An antibody Fv against an anti-sigma factor antagonist

A phenylalanine at the end of a helix is the landmark of this site on an anti-sigma factor antagonist from Eubacteriales. It lies between a glutamate and a glycine, near the protein's N-terminal strand. The binder is an antibody Fv with a heavy chain (HC) and a light chain (LC), each numbered sequentially. Every structure and binding outcome described here is computed, not measured.

Target sequence: MEVMFRSSGNVLITLLRGDIDHHTASALRHTIDQSMKEFGCSDLVMDFSGVGFMDSAGIGVVLGRYKKMVKSGGRICISGCSPHVARLLEMAGVFSLVQQADTQRQAELMLQSAPQMTGEV

Starting Fv: VH: EVQLVESGGGLIQPGGSLRLSCSASEFTLSSYFMTWVRQAPGKGLEWVSIIFLKGNTKYADSVKGRFSISRDDSRNTLYLQMNSLRAEDTAVYYCARPETHDGIYLLGGGLEIWGQGTMVTVSS VL: QSALTQPPSASGSPGQSVTISCTGTRSNIGLFNSVSWYQQHPGKAPKLIISEVSKRPSGVPARFSGSKSGNRASLTVSGLQTEDEADYYCSSYDVSTSTWVFGTGTKVTVL

A model of the two together, with the target as the first chain:
């Protein structure tokens, strides 16, 4: 498994390559959380374009990061999902909580845009 | 050509302080993560410190609380402030730039650009 | 704190192959593909020759190759040349400590 990072303003873009399973999930959670602190970012993109296989442990990584972002007042977006990964996340209800984009660049731009205006709440 | 040049090494007594400089040529230093690595005479390499794009820092346990990494964007220069020096800090100190791929930092990636090093000797 | 373990020395004749091992743990070699290799000639700075286990930076000869199996990484120098006589270091990211570690180093001698 490979984990790569870049930052853009307050957004940490996490690029994942390889499989996400029970063996790697704990290490991946810890590494993302640590890098959020080290990069000084408040918002998270998880890019799945390099992820071929994912099991239920990977769903837990995404949902755990969502809960952390909500608690800290940050936002999360997912990008680059294969049809298989997207189907797993959809079946788990992840996309009712977490925004999705086709590319990491689109996800980055979505998180750099202002939230909906208060008058629309 | 892309270059890193260290300076500021020398002989210092235990308990003393020294500031190392690393000047960057042909790239903007603040656009990259930057590291210090040291090598004691006849010994292997040891990671010392890293500074991230927004100025957050991280240190090896052996130097934490005594060393401080910083940079001056106007001078395109990286610094290592070394305080409370000990004999075990005697080493050649290198600054280095991690490799990037389309602006992407590889976690645990290699250090692609190195300076020539500057020697620090801590001795009575 | 913890170092990756390398043999202290290795040797070969010109044209032969030399393989250097780099042994660590699940947290620093096994889980992530973060192994790099450096070549260092006497009195000079280290030079990156392998990153991400097996990738060669531009300008590094194809006779240098890297691999990993379990908690052990390997650097192979094929078609050994006299200029390959140097010290070689592996490095990796340790997930458990969130720090970078270097190997103990291997002196390669060309006979």
């Amino acid at each position: 498994m490979e984990v790569m990072f870049r930052s853009s303003g307050n957004v940490l873009i996490t690029l994942l390559r390889g499989d996400i399973d029970h063996h790697t999930a704990s290490a991946l959670r810890h590494t993302i959380d640590q890098s959020m602190k080290e990069f000084g970012c408040s918002d998270l993109v998880m890019d799945f374009s390099g992820v071929g296989f994912m099991d239920s442990a990977g769903i837990g990584v995404v949902l755990g990061r969502y809960k952390k972002m909500v608690k800290s007042g940050g936002r999360i977006c997912i990008s680059g999902c294969s049809p298989h990964v997207a189907r797993l996340l959809e079946m788990a209800g992840v996309f009712s909580l977490v925004q999705q984009a086709d590319t990491q660049r689109q996800a980055e731009l979505m998180l750099q845009s202002a939230p909906q205006m208060t008058g629309e709440v | 050509e892309v270059q890193l040049v260290e300076s500021g090494g020398g002989l210092i007594q235990p308990g003393g302080s020294l500031r190392l400089s690393c000047s960057a040529s042909e790239f903007t230093l603040s656009s990259y993560f930057m590291t210090w690595v040291r090598q004691a005479p006849g010994k292997g390499l040891e990671w010392v410190s890293i500074i991230f794009l927004k100025g957050n820092t991280k240190y090896a346990d052996s130097v934490k609380g005594r060393f401080s990494i910083s940079r001056d964007d106007s001078r395109n220069t990286l610094y290592l402030q070394m305080n409370s020096l000990r004999a075990e800090d005697t080493a050649v100190y290198y600054c280095a730039r991690p490799e990037t791929h389309d602006g992407i930092y590889l976690l645990g990636g290699g250090l692609e650009i190195w300076g020539q090093g500057t020697m620090v000797t801590v001795s009575s | 704190q913890s170092a990756l373990t390398q043999p202290p020395s290795a040797s070969g004749s010109p044209g032969q192959s030399v393989t250097i091992s780099c042994t660590g743990t699940r947290s620093n070699i096994g889980l992530f593909n973060s192994v790099s290799w450096y070549q260092q000639h006497p009195g000079k700075a280290p030079k990156l020759i392998i990153s991400e286990v097996s990738k060669r930076p531009s300008g590094v000869p194809a006779r240098f190759s890297g691999s990993k199996s379990g908690n052990r990484a390997s650097l192979t120098v094929s078609g050994l040349q006299t200029e390959d006589e140097a010290d070689y270091y592996c490095s990796s990211y340790d997930v458990s400590t969130s720090t970078w570690v270097f190997g103990t180093g291997t002196k390669v001698t060309v006979l």

In the starting model, HC Phe33, Phe52 and Tyr105 gather around that phenylalanine, target Phe39. The third HC loop forms backbone hydrogen bonds with target Val3 and Phe5, while the LC covers the N-terminus and part of the helix. Each variant is compared with the parent sequence, the best design up to that point.

With methionine in place of HC Leu53, the predicted change in binding is negligible. Leucine, in the second HC loop, only grazes target Ser7, whereas methionine rests against target Phe39. The added hydrophobic contact brings no evident benefit, and leucine stays.

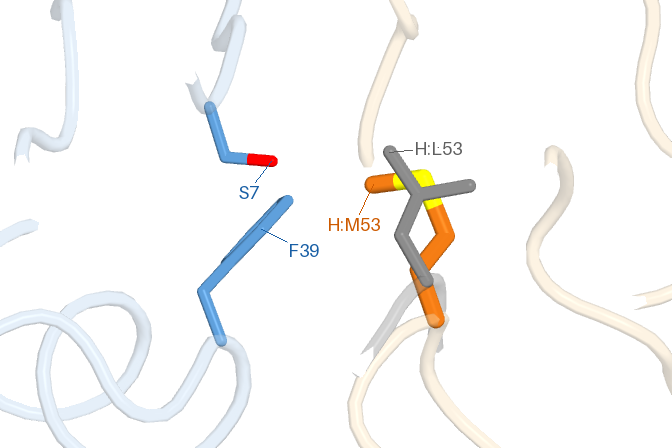
Methionine in place of HC Leu53 near target Ser7 and Phe39, with the old side chain gray, the new one orange and target residues blue. The close-ups each come from a single predicted structure, whose polar contacts are dashed; the description keeps to bonds found in a majority of the models.

Tyrosine in place of LC Trp100 is computed to favor binding. Neither residue, in the third LC loop, makes a lasting contact with the target. Elsewhere, HC Leu106 gains contact with target Glu2, and HC Leu107 with target Thr31. The smaller ring may let the neighboring HC loop settle differently. This variant becomes the parent sequence.

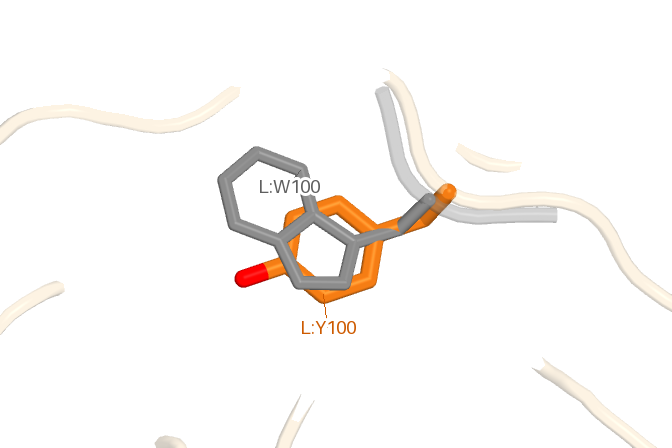
Tyrosine in place of LC Trp100, with no target residue near enough to draw.

The variant with histidine in place of HC Phe52 has a lower modelled affinity than the parent sequence. Phenylalanine here lies against target Glu38. Histidine touches both Glu38 and Phe39, but HC Asn56 loses a hydrogen bond to the Glu38 backbone. A smaller, more polar ring seems a poorer fit, even though it reaches more of the target. Phenylalanine is kept.

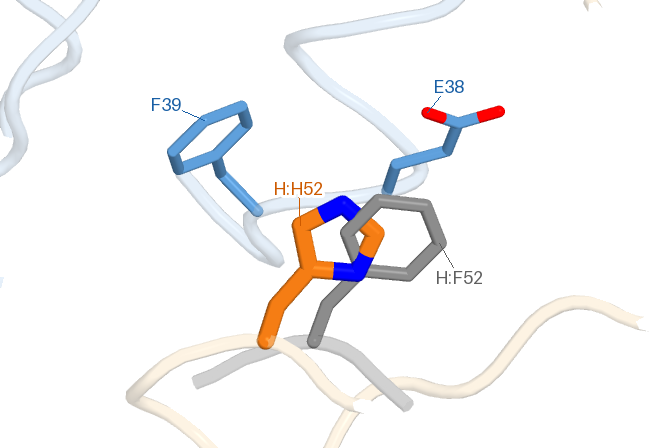
Histidine in place of HC Phe52, beside target Glu38 and Phe39.

With arginine in place of HC Leu106, the Fv is expected to bind more avidly than the parent sequence. Leucine contacts Glu2 and Met4 on the target's strand; arginine keeps only the Met4 contact. Its flexible stem can cover methionine, and its positive tip may suit the nearby glutamate, although no salt bridge appears in this model. The mutation is carried forward.

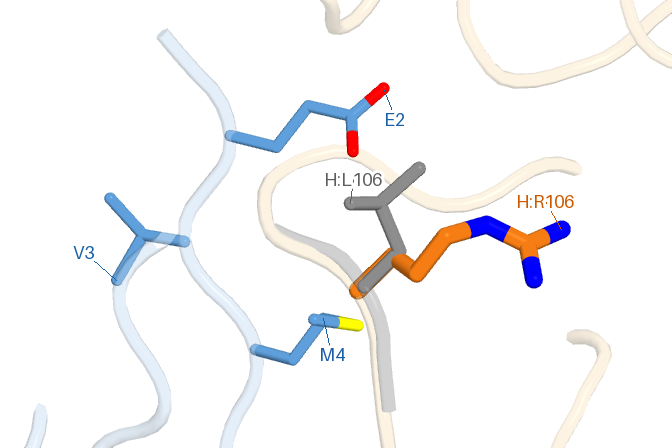
Arginine in place of HC Leu106, beside target Glu2, Val3 and Met4.

For lysine in place of HC Ser31, predicted binding shows essentially no change. Neither side chain engages the target steadily from this position in the first HC loop, so the added charge presumably has no partner. Serine remains.

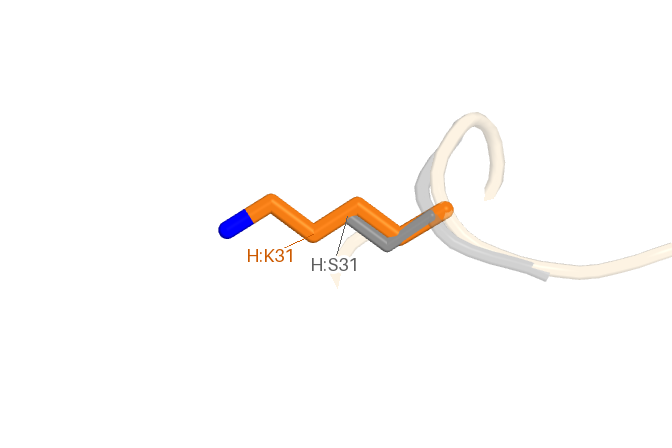
Lysine in place of HC Ser31, with no target residue within drawing range.

Tryptophan in place of HC Arg106 is computed to be strongly unfavorable for binding. Arginine lies against target Met4, but the tryptophan variant cannot be placed reliably on the target, so its contacts are unknown. Since both leucine and arginine are accommodated, a broad, rigid ring may simply be too bulky beside the strand. Arginine stays.

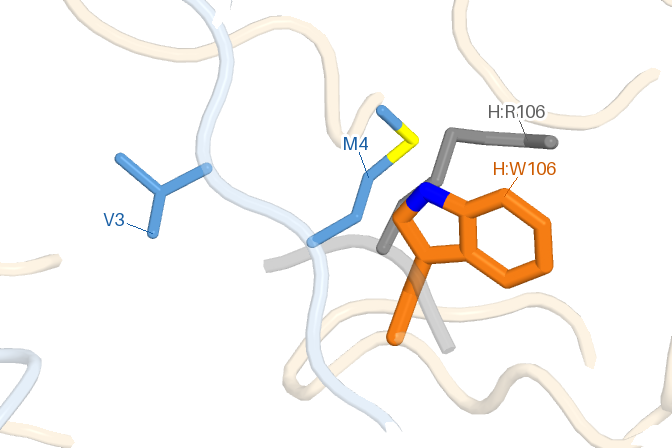
Tryptophan in place of HC Arg106, shown with target Val3 and Met4.

With leucine in place of LC Phe32, modelled affinity falls far below that of the parent sequence. The phenylalanine, in the first LC loop, spans target Met1, Val3 and Ala27, bridging strand and helix. Leucine merely brushes Met1, Val3 and Thr31, and HC Leu107 loses its packing against Val3. New contacts from LC Leu31 to target Ala27 and from LC Val95 to target His30 do not compensate. This hydrophobic patch apparently needs the breadth of the ring, which is retained.

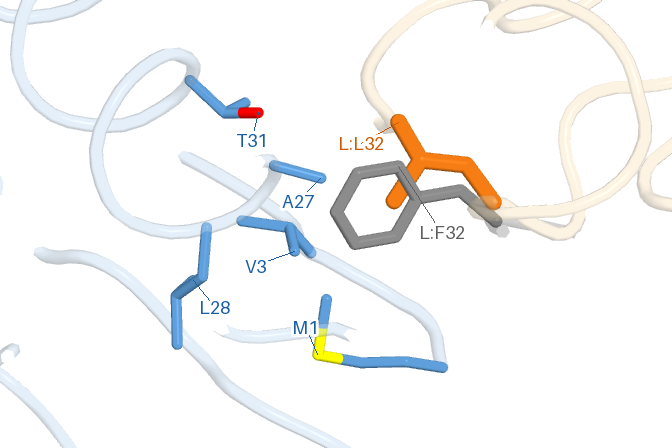
Leucine in place of LC Phe32, among target Met1, Val3, Ala27, Leu28 and Thr31.

The Fv with proline in place of HC Tyr105 is expected to bind far less avidly than the parent sequence. Tyrosine's backbone forms a hydrogen bond with that of target Phe5, while the proline variant yields no trustworthy binding geometry. Proline lacks an amide hydrogen and restricts the backbone, which could disrupt strand pairing, though it also removes the aromatic ring. The mutation is discarded.

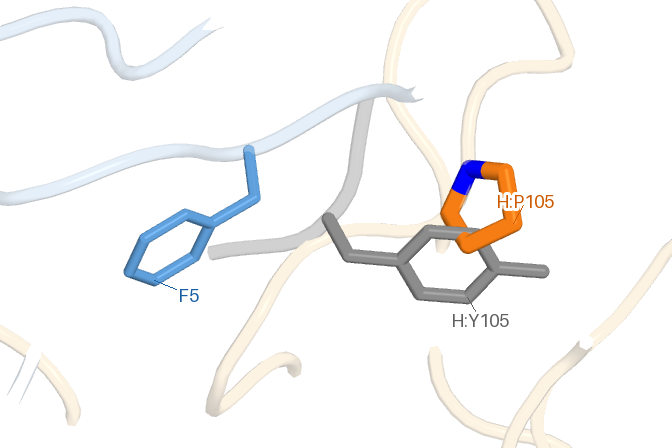
Proline in place of HC Tyr105 near target Phe5, with the variant overlaid on the earlier design's pose.

For leucine in place of HC Phe33, the predicted change in binding is an increase. Both side chains rest against target Phe39. With leucine, HC Phe52 also reaches Phe39, and HC Arg106 forms a salt bridge with target Glu2. The smaller hydrophobic residue plausibly leaves room for its neighbors to close in. This variant is the new parent sequence.

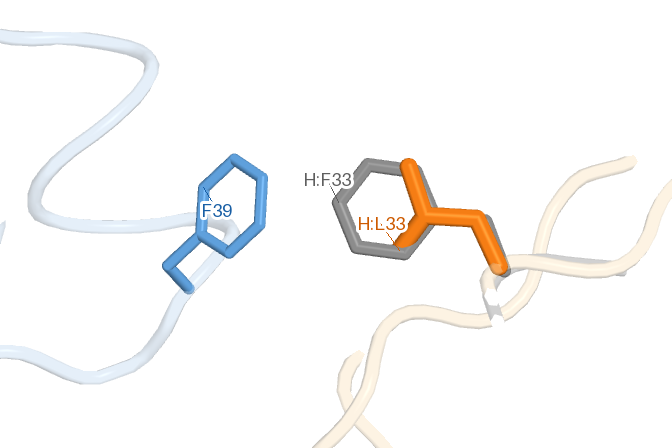
Leucine in place of HC Phe33, beside target Phe39.

Phenylalanine in place of HC Lys54 is computed to be a large setback for binding. Lysine lies against target Gly40 and hydrogen-bonds to Asn10 and to the backbones of Gly9 and Gly40. Phenylalanine only skims Ser7, Gly9 and Phe39, and HC Ile104 loses contact with target Leu15. These target loops offer acceptors suited to an ammonium group, and a nonpolar ring cannot satisfy them. Lysine is kept.

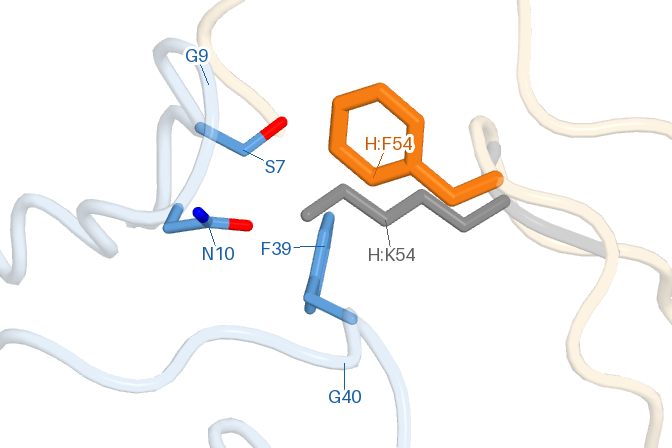
Phenylalanine in place of HC Lys54, near target Ser7, Gly9, Asn10, Phe39 and Gly40.

The variant with lysine in place of HC Phe52 has a much lower predicted affinity than the parent sequence. Phenylalanine now covers target Glu38 and Phe39. Lysine keeps the Glu38 contact and adds a salt bridge, but no longer reaches Phe39. Target Glu2 trades its salt bridge with HC Arg106 for bonds with LC Lys55 and Asn33, and LC Phe32 gains target Thr31. Taken with the histidine result, this suggests that nonpolar surface matters more here than charge pairing. Phenylalanine stays.

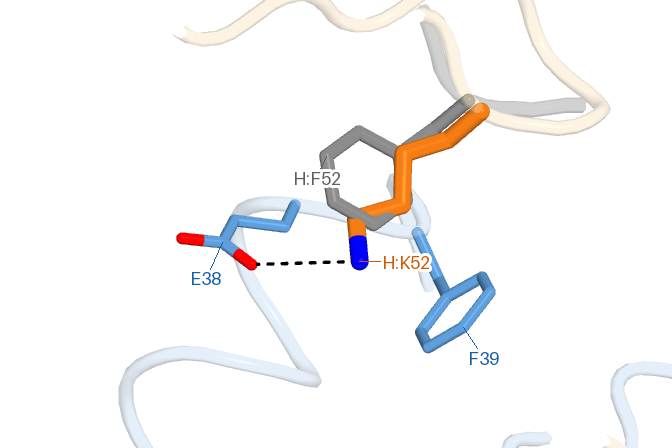
Lysine in place of HC Phe52, beside target Glu38 and Phe39.

With threonine in place of HC Tyr105, the Fv is expected to bind much less avidly than the parent sequence. The backbone hydrogen bond to target Phe5 survives, but HC Leu107 no longer rests against target Val3. That bond alone is therefore not enough. Tyrosine's ring, missing from both the threonine and proline variants, may support the loop's shape, and it is retained.

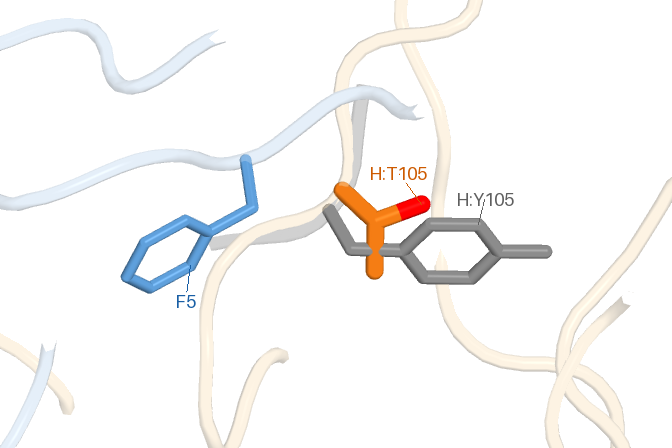
Threonine in place of HC Tyr105, beside target Phe5.

For threonine in place of LC Tyr100, predicted binding is about unchanged. Neither residue holds a contact with the target. The earlier gain at this position may thus owe more to removing tryptophan's bulk than to adding tyrosine. The parent sequence keeps tyrosine.

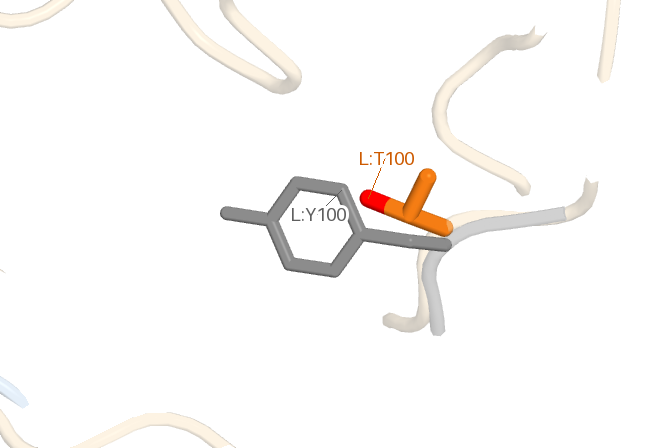
Threonine in place of LC Tyr100, with no target residue close enough to show.

Histidine in place of HC Asn56 is computed to be roughly neutral for binding. Asparagine hydrogen-bonds to the backbone of target Lys37 and touches Glu38. Histidine lies against both without that bond, and HC Lys54 loses its bond to target Asn10. Added packing may offset the lost polar contacts. Asparagine remains.

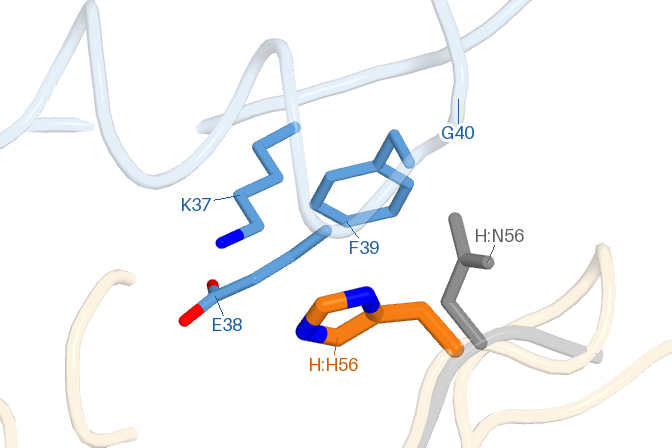
Histidine in place of HC Asn56, near target Lys37, Glu38, Phe39 and Gly40.

The best design overall carries three mutations: tyrosine in place of LC Trp100, arginine in place of HC Leu106 and leucine in place of HC Phe33. It is predicted to bind far better than the starting Fv, with a confidently modelled interface.

Final Fv: VH: EVQLVESGGGLIQPGGSLRLSCSASEFTLSSYLMTWVRQAPGKGLEWVSIIFLKGNTKYADSVKGRFSISRDDSRNTLYLQMNSLRAEDTAVYYCARPETHDGIYRLGGGLEIWGQGTMVTVSS VL: QSALTQPPSASGSPGQSVTISCTGTRSNIGLFNSVSWYQQHPGKAPKLIISEVSKRPSGVPARFSGSKSGNRASLTVSGLQTEDEADYYCSSYDVSTSTYVFGTGTKVTVL

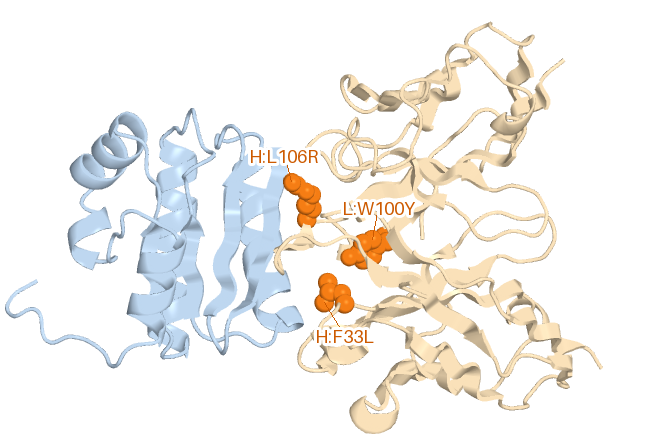
The whole final complex, with the target pale blue, the binder pale orange and side chains that differ from the start as orange spheres.

The predictions favor a binder that pairs its backbone with target Val3 and Phe5, through HC Leu107 and Tyr105, with tyrosine's side chain preserved. Beside that strand, they favor arginine at HC 106 for target Glu2 and Met4, and phenylalanine at LC 32 across target Met1, Val3 and Ala27. Target Phe39 is best served by leucine at HC 33 together with phenylalanine at HC 52, and the adjacent glycine-containing loops by the hydrogen-bonding lysine at HC 54. HC 31, 53 and 56 tolerate the changes tried, and LC 100 does better with tyrosine or threonine than with tryptophan. The models disfavor tryptophan at HC 106, proline or threonine at HC 105, a smaller aliphatic side chain at LC 32, a nonpolar ring at HC 54, and polar residues at HC 52, even one that gains a salt bridge.